A nanobody against dynein light chain, one step at a time

The site on this dynein light chain from Nesidiocoris tenuis posed a problem of mixed chemistry. A short strand near the N terminus offered backbone groups that need hydrogen-bond partners, along with aromatic rings and a lysine, while a neighbouring helix presented mostly leucines. A single-domain antibody (nanobody) had to accommodate all of these with its loops. All structures and binding effects described here were predicted by computer, and none was measured.

Target sequence: MAPFCWVKFSDMSPEMQLDALSVALEGHQKFDSEMNLARHIKTRFDRKYRRFWHCTVGRDFGSYVSHVGKRFIYFHVDQYAILLFKSKSESRKESTNPIERVHHSGQT

Starting nanobody sequence: QVQLVESGGGLVQAGGSLRLSCAASGSLSIILGMGWYRQAPGKQRELVAAITSPRRIEYADSVKGRFTLSRDNAKNTVYLQMNSLKPEDTAVYYCNVRGLRDYWGQGTQVTVSS

Computed backbone of the complex, before any changes:
Amino acid sequence: MAPFCWVKFSDMSPEMQLDALSVALEGHQKFDSEMNLARHIKTRFDRKYRRFWHCTVGRDFGSYVSHVGKRFIYFHVDQYAILLFKSKSESRKESTNPIERVHHSGQT
Amino acid sequence: QVQLVESGGGLVQAGGSLRLSCAASGSLSIILGMGWYRQAPGKQRELVAAITSPRRIEYADSVKGRFTLSRDNAKNTVYLQMNSLKPEDTAVYYCNVRGLRDYWGQGTQVTVSS
């Protein structure tokens, strides 16, 4: 059965949101653990959109993070809540990407 | 390839009821939304009802309280129960499934006679 997916919040472009959903679907089909799914998504986004991405997969969790603008998505694939965002590089001296803090609670 | 098969349309008198069904076949990768749109002659296709998350169904204002959308997850099938039908509901009804791309059925005619 195809999983039901929905985006709860994102500031990504539509194209990047579709990438997140597609990579999550691929991982959902390949892996049966939340840890392996999170690793899959994070690793694919690091490779395509540069470091440093962070991914959390669970069923019910709270979160509060700082992230690069336009680089945040919180979405569901069936029962899994998936948080994916990019943090800023510590070594970069100039940045046009303000740090944003977003609070999200896990929901069913 | 995904195909959507609508059924349940037809001719009914005002005040009557119809139940539309849409079965998805083929390989769906993900589902972002499922529902029904309609198009009357000379008008643009408009939303009737759509499931956008497990707990959220959106209805057009003109059908609220009369139409009920439901889904059978086990069968990838969505149903539209249409009660208290009016001549203004006359249209071709299209099933829509949103995935990585949009899928549309061929449409089923609903005609409500006064």
């Amino acid at each position: 059965m195809a999983p039901f997916c929905w985006v709860k919040f994102s500031d990504m472009s539509p194209e990047m949101q579709l990438d997140a959903l597609s990579v999550a679907l691929e991982g959902h089909q390949k892996f049966d653990s939340e840890m392996n799914l999170a690793r899959h998504i994070k690793t694919r986004f690091d490779r395509k959109y540069r470091r440093f991405w962070h991914c959390t997969v669970g069923r019910d969790f709270g979160s509060y993070v700082s992230h690069v603008g336009k680089r945040f998505i919180y979405f569901h694939v069936d029962q899994y809540a998936i948080l994916l965002f990019k943090s800023k590089s510590e070594s970069r001296k100039e940045s046009t990407n303000p740090i944003e803090r977003v609070h999200h609670s896990g929901q069913t | 390839q995904v195909q959507l098969v609508e059924s349940g349309g037809g001719l009914v008198q005002a005040g009557g009821s119809l139940r539309l069904s849409c079965a998805a076949s083929g390989s769906l990768s993900i589902i972002l939304g499922m529902g029904w749109y309609r198009q009357a002659p000379g008008k643009q296709r408009e939303l009737v009802a759509a499931i956008t998350s497990p707990r959220r169904i959106e209805y057009a204002d003109s059908v609220k309280g009369r139409f009920t959308l439901s889904r059978d997850n086990a069968k990838n099938t969505v149903y539209l129960q249409m009660n208290s039908l009016k001549p203004e509901d006359t249209a071709v009804y299209y099933c829509n499934v949103r995935g990585l791309r949009d899928y549309w059925g061929q449409g089923t005619q609903v005609t409500v006679s006064s």

Residues are numbered sequentially along each chain, without an antibody numbering scheme. In the starting model, the nanobody's CDR1 residues I30, I31 and L32 met the target's N-terminal segment and helix, and the backbone of I31 hydrogen-bonded to target P3 and C5. CDR2 residues I51, S53 and P54, with framework R71, covered target F4 and W6. Every replacement was made in the nanobody, and each step was compared with the template, meaning the best design up to that point.

The first step tested I30P, and the predicted verdict was a loss. In CDR1, I30 had rested against target P3, C5 and L25, whereas the proline variant could not be placed reliably on the target. Proline has less reach and restricts the backbone, which may have disturbed the hydrogen bonding of the adjacent residue.

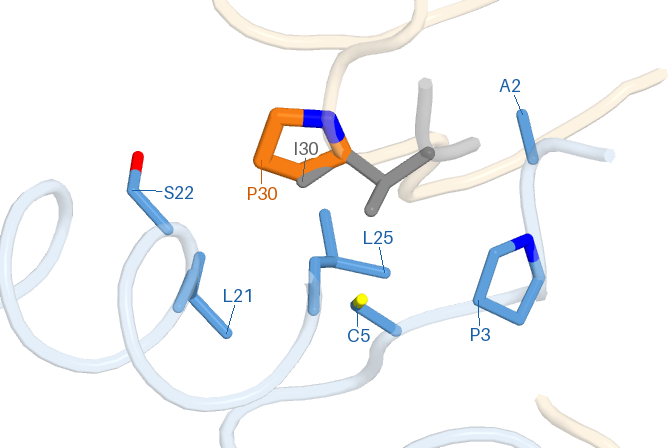
I30P near target P3, C5 and L25, with the old side chain gray, the new one orange and target residues blue. Dashes in these pictures mark polar contacts in a single prediction; a bond that most other predictions lack is treated as absent in the text.

With L100K, affinity for the target was expected to decrease. L100, in CDR3, had only grazed L18 on the target helix, and the lysine variant gave no trustworthy complex. A charge beside a leucine may have been unwelcome, but so faint a contact explained little.

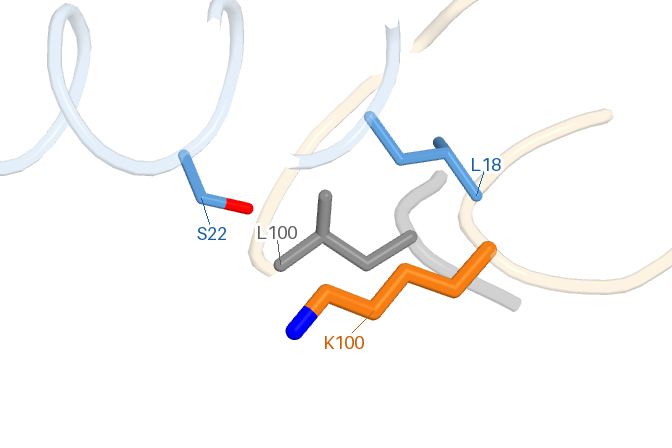
L100K beside target L18 and S22.

For the I31E+L32F variant, predicted affinity fell relative to the template. In CDR1, I31 had lain against target A2 and F4, and L32 against C5 and L21. The variant's binding geometry was uncertain. A carboxylate in nonpolar surroundings or an oversized ring could each have been responsible, and the step did not separate them.

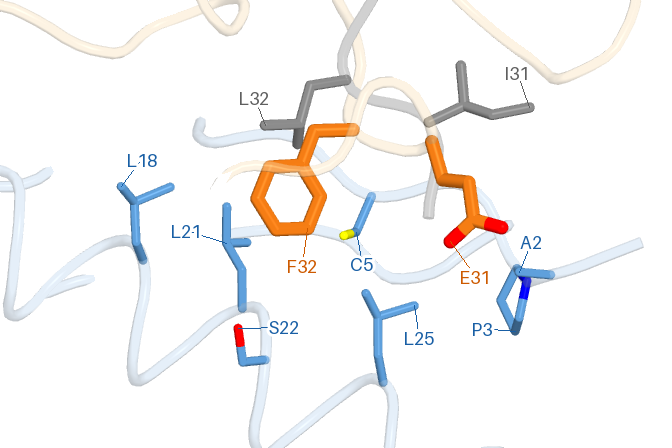
I31E+L32F among target A2, P3, C5, L21 and L25.

Upon I30M, the complex was predicted to form more readily. Methionine kept the contacts with target C5 and L25, gave up P3 and reached L21. Its unbranched, flexible side chain probably fitted between strand and helix better than isoleucine, while remaining just as suited to nonpolar neighbours. The I30M design became the template.

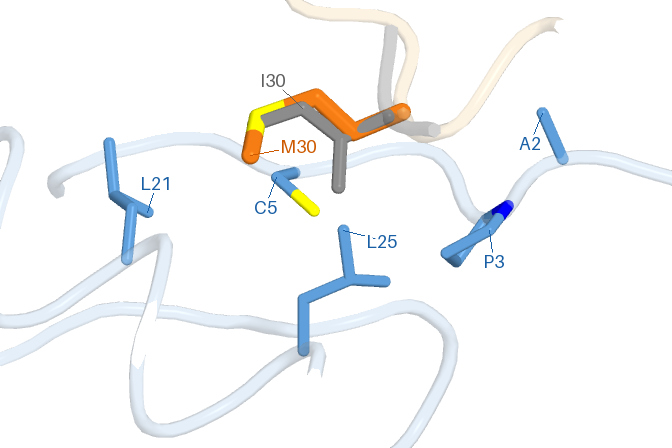
I30M with target P3, C5, L21 and L25.

As a variant of that template, M30E+R55P was computed to be a far weaker binder. M30 had nestled against target C5, L21 and L25, while R55 in CDR2 had no lasting contact with the target. No dependable arrangement emerged for the variant. Burying an acid among leucines would be costly, although the proline could also have distorted CDR2.

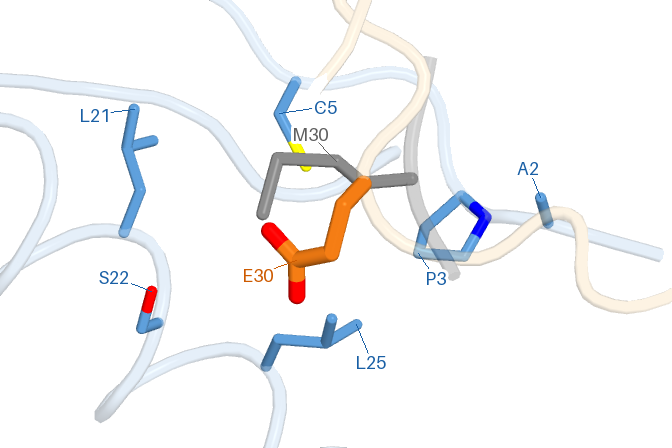
M30E near target C5, L21 and L25, with the variant laid onto the earlier design's pose.

The next step was L28E, and the computed verdict was a loss. L28 in CDR1 had leaned on target A2, and with glutamate the position of the nanobody became unclear. Alanine's methyl group offers nothing to a carboxylate, so the replacement plausibly removed a small but useful hydrophobic contact.

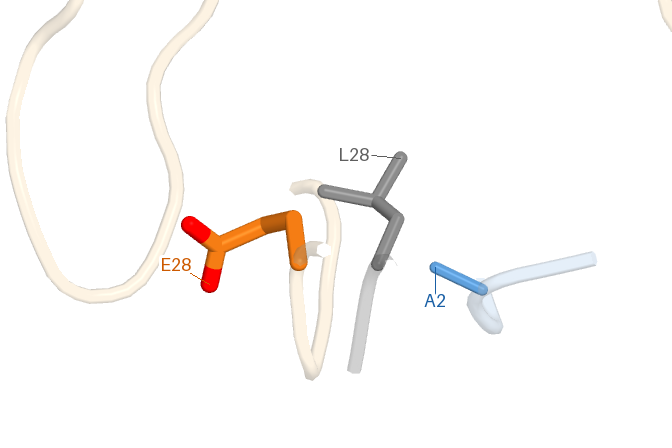
L28E next to target A2.

With S29A, affinity was expected to stay about where it was. Serine and alanine at this CDR1 position both brushed target A2, P3 and L25. The serine hydroxyl apparently contributed little, and the template kept S29.

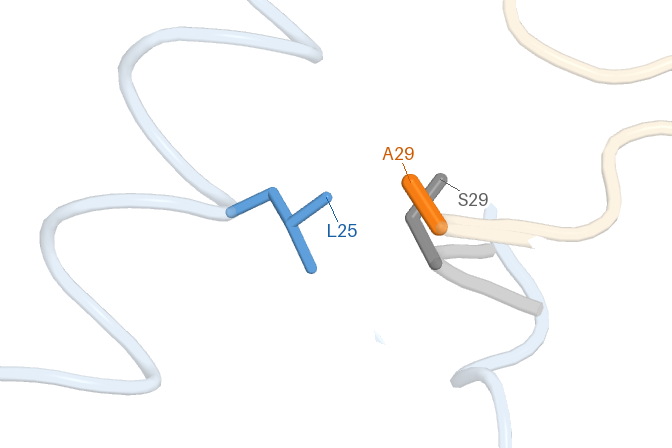
S29A beside target L25.

For the S53E variant, modelled affinity rose above that of the template. S53 in CDR2 had sat against target W6, and glutamate preserved that contact while adding a salt bridge to target K8. Its methylene groups could lie along the indole ring and still deliver a negative charge to the lysine, which probably accounted for the gain. The template now carried I30M+S53E.

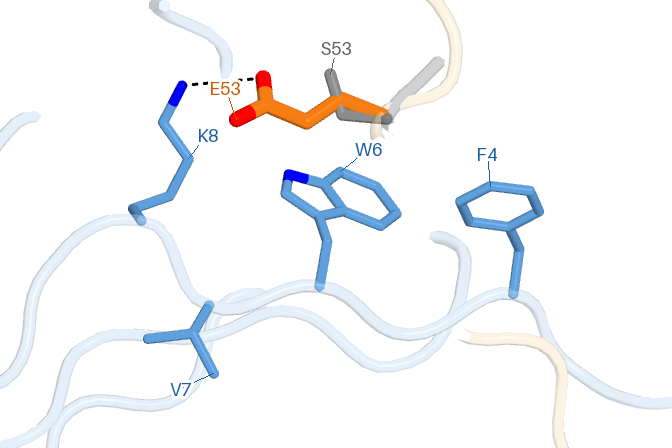
S53E with target W6 and K8.

Upon E53W, the complex was predicted to form much less readily. E53 had engaged both W6 and K8 of the target, but the tryptophan variant found no convincing placement. Losing the salt bridge was probably only part of the cost, since serine had managed without one. The large ring may also have crowded the strand.

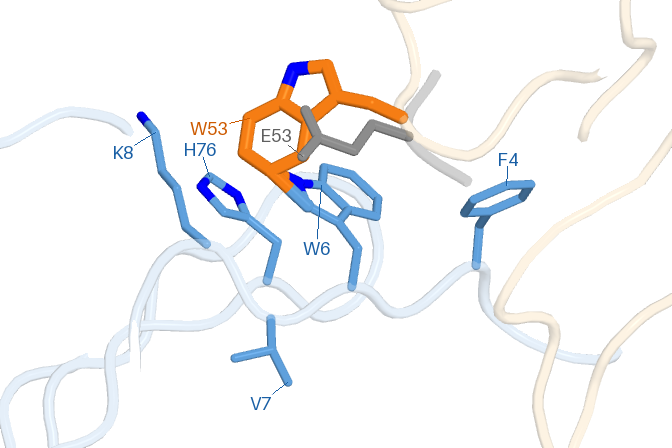
E53W near target F4, W6 and K8.

As a variant of the template, E53Y+P54M was a much weaker binder in the prediction. It removed both the acid that paired with target K8 and the CDR2 proline that lay against target F4 and W6, and its contacts could not be assigned with confidence. The result echoed the earlier aromatic at position 53, but losing the proline's shape and rigidity could have mattered as much.

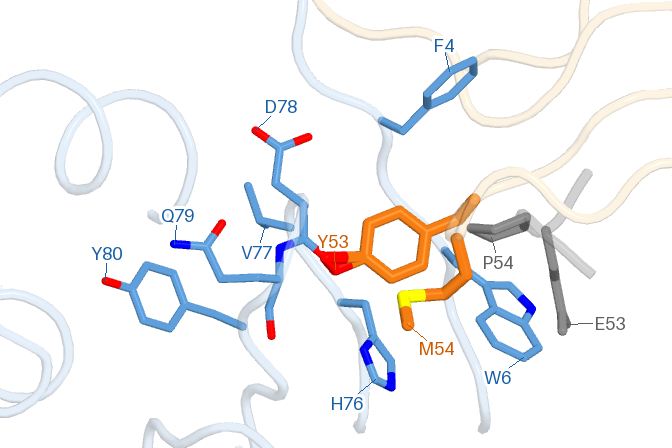
E53Y+P54M near target F4, W6 and H76.

The following step tested I51P, and the predicted verdict was a large loss. I51, at the start of CDR2, had pressed against target F4, and the proline variant yielded no reliable complex. Proline lacks the amide hydrogen used in strand pairing, so it may have upset the base of the loop as well as weakening the contact with the ring.

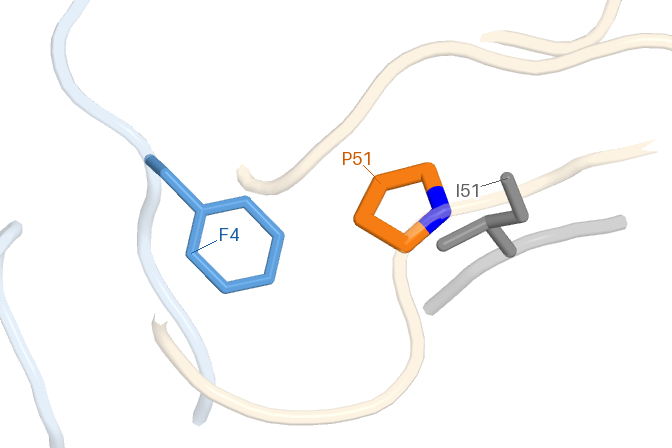
I51P beside target F4.

With S29N, affinity was expected to remain roughly unchanged. Where serine had only skimmed target A2, P3 and L25, asparagine settled more firmly against L25 alone. That closer contact brought no clear benefit, perhaps because a polar amide gains little from a leucine. S29 again stayed in the template.

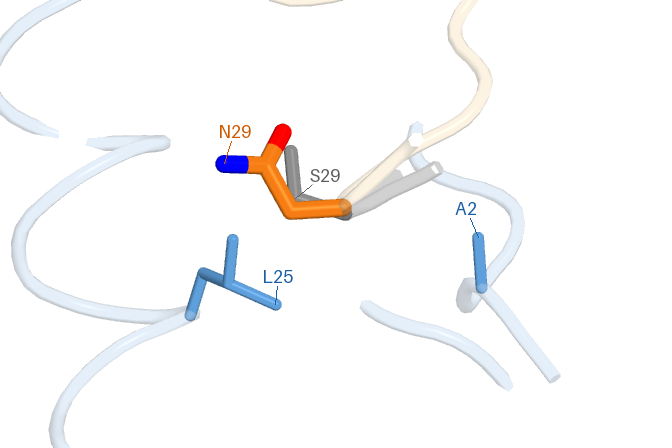
S29N with target A2 and L25.

For the I31M+I51T variant, computed affinity fell below the template's. M31 retained the backbone hydrogen bonds to target P3 and C5 and the contact with F4, but lost A2. The smaller, more polar T51 scarcely reached F4. Thinner nonpolar coverage was the likely cause, since the backbone pairing survived, though neither replacement could be blamed individually.

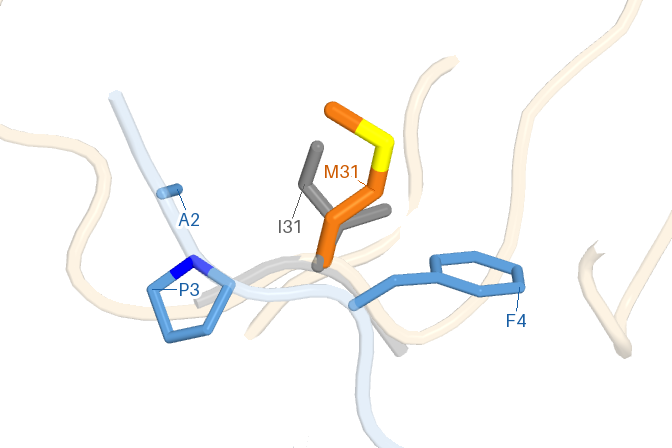
I31M with target A2, P3 and F4.

Upon S29F, the modelled complex formed far less readily. Serine had made only glancing contact with target A2, P3 and L25, and with phenylalanine no well-defined complex was obtained. Although those neighbours were nonpolar, there may have been too little room among them for a rigid ring.

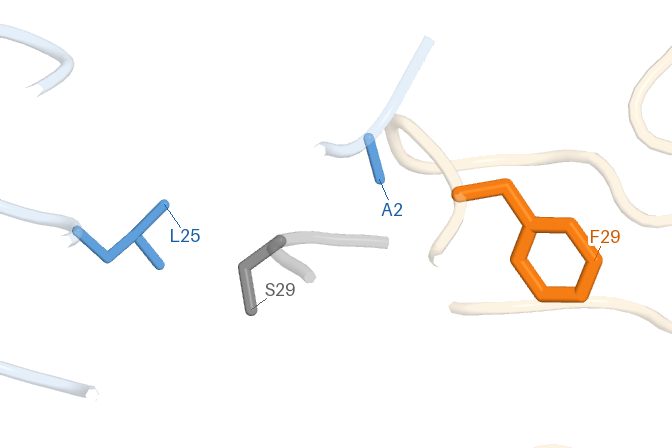
S29F near target A2 and L25, with the variant laid onto the earlier design's pose.

As a variant of the template, S29K+L32M was predicted to be a stronger binder. K29 touched target A2, P3 and L25 as lightly as serine had, its flexible chain presumably escaping toward solvent. L32 in this template contacted only target C5, whereas M32 reached both C5 and L21, recovering a helix contact seen in the starting design. That made methionine the likelier contributor, but neither replacement was tested alone. Both were carried into the new template.

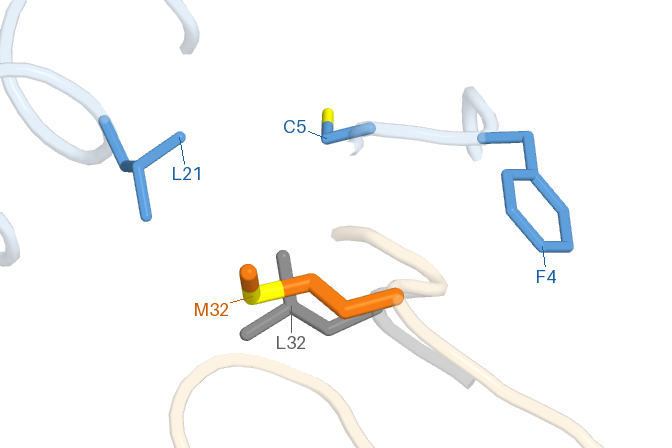
L32M with target C5 and L21.

The next step was E53K, and the computed verdict was a loss. Lysine still lay against target W6, but the salt bridge was gone and a positive charge now sat near target K8. Because the ring contact persisted, the result supported the inference that the sign of the charge mattered here. The template kept E53.

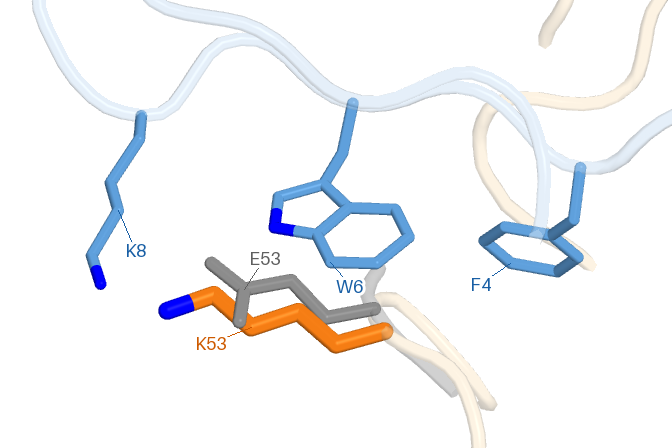
E53K with target W6 and K8.

The best design overall was S29K+I30M+L32M+S53E. It was predicted to bind far better than the starting nanobody, although confidence in its modelled interface was only moderate.

Final nanobody sequence: QVQLVESGGGLVQAGGSLRLSCAASGSLKMIMGMGWYRQAPGKQRELVAAITEPRRIEYADSVKGRFTLSRDNAKNTVYLQMNSLKPEDTAVYYCNVRGLRDYWGQGTQVTVSS

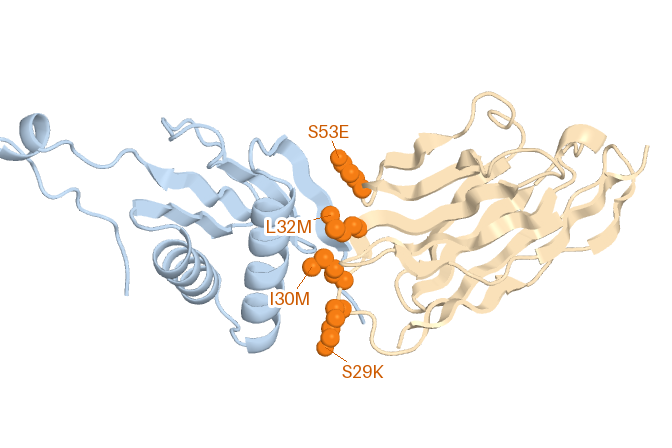
The whole final complex, with the target pale blue, the nanobody pale orange and the side chains that differ from the start as orange spheres.

Taken together, the predictions favored a binder that paired its backbone with the target's N-terminal segment and surrounded that pairing with well-fitted nonpolar side chains. In CDR1, I31 supplied the hydrogen bonds to target P3 and C5 while covering A2 and F4. On either side, flexible methionines at positions 30 and 32 joined target C5 to the helix at L21, with M30 extending to L25. In CDR2, the preferred arrangement kept I51 against target F4 and P54 against F4 and W6, with glutamate at position 53 to pair with K8. Nanobody R56 also lay close to K8 in the final model, a possible repulsion that no step addressed.

The predictions disfavored proline at nanobody positions 30 and 51, a bulky aromatic or a positive charge at 53, and the charges tried in place of the peripheral leucines 28 and 100. Acids at 30 and 31 also looked unpromising, though they appeared only alongside other replacements. Position 29 accepted small or flexible side chains but not phenylalanine. Overall, the models favored aliphatic side chains across the core of this site and a negative charge where the target offered a lysine to meet it.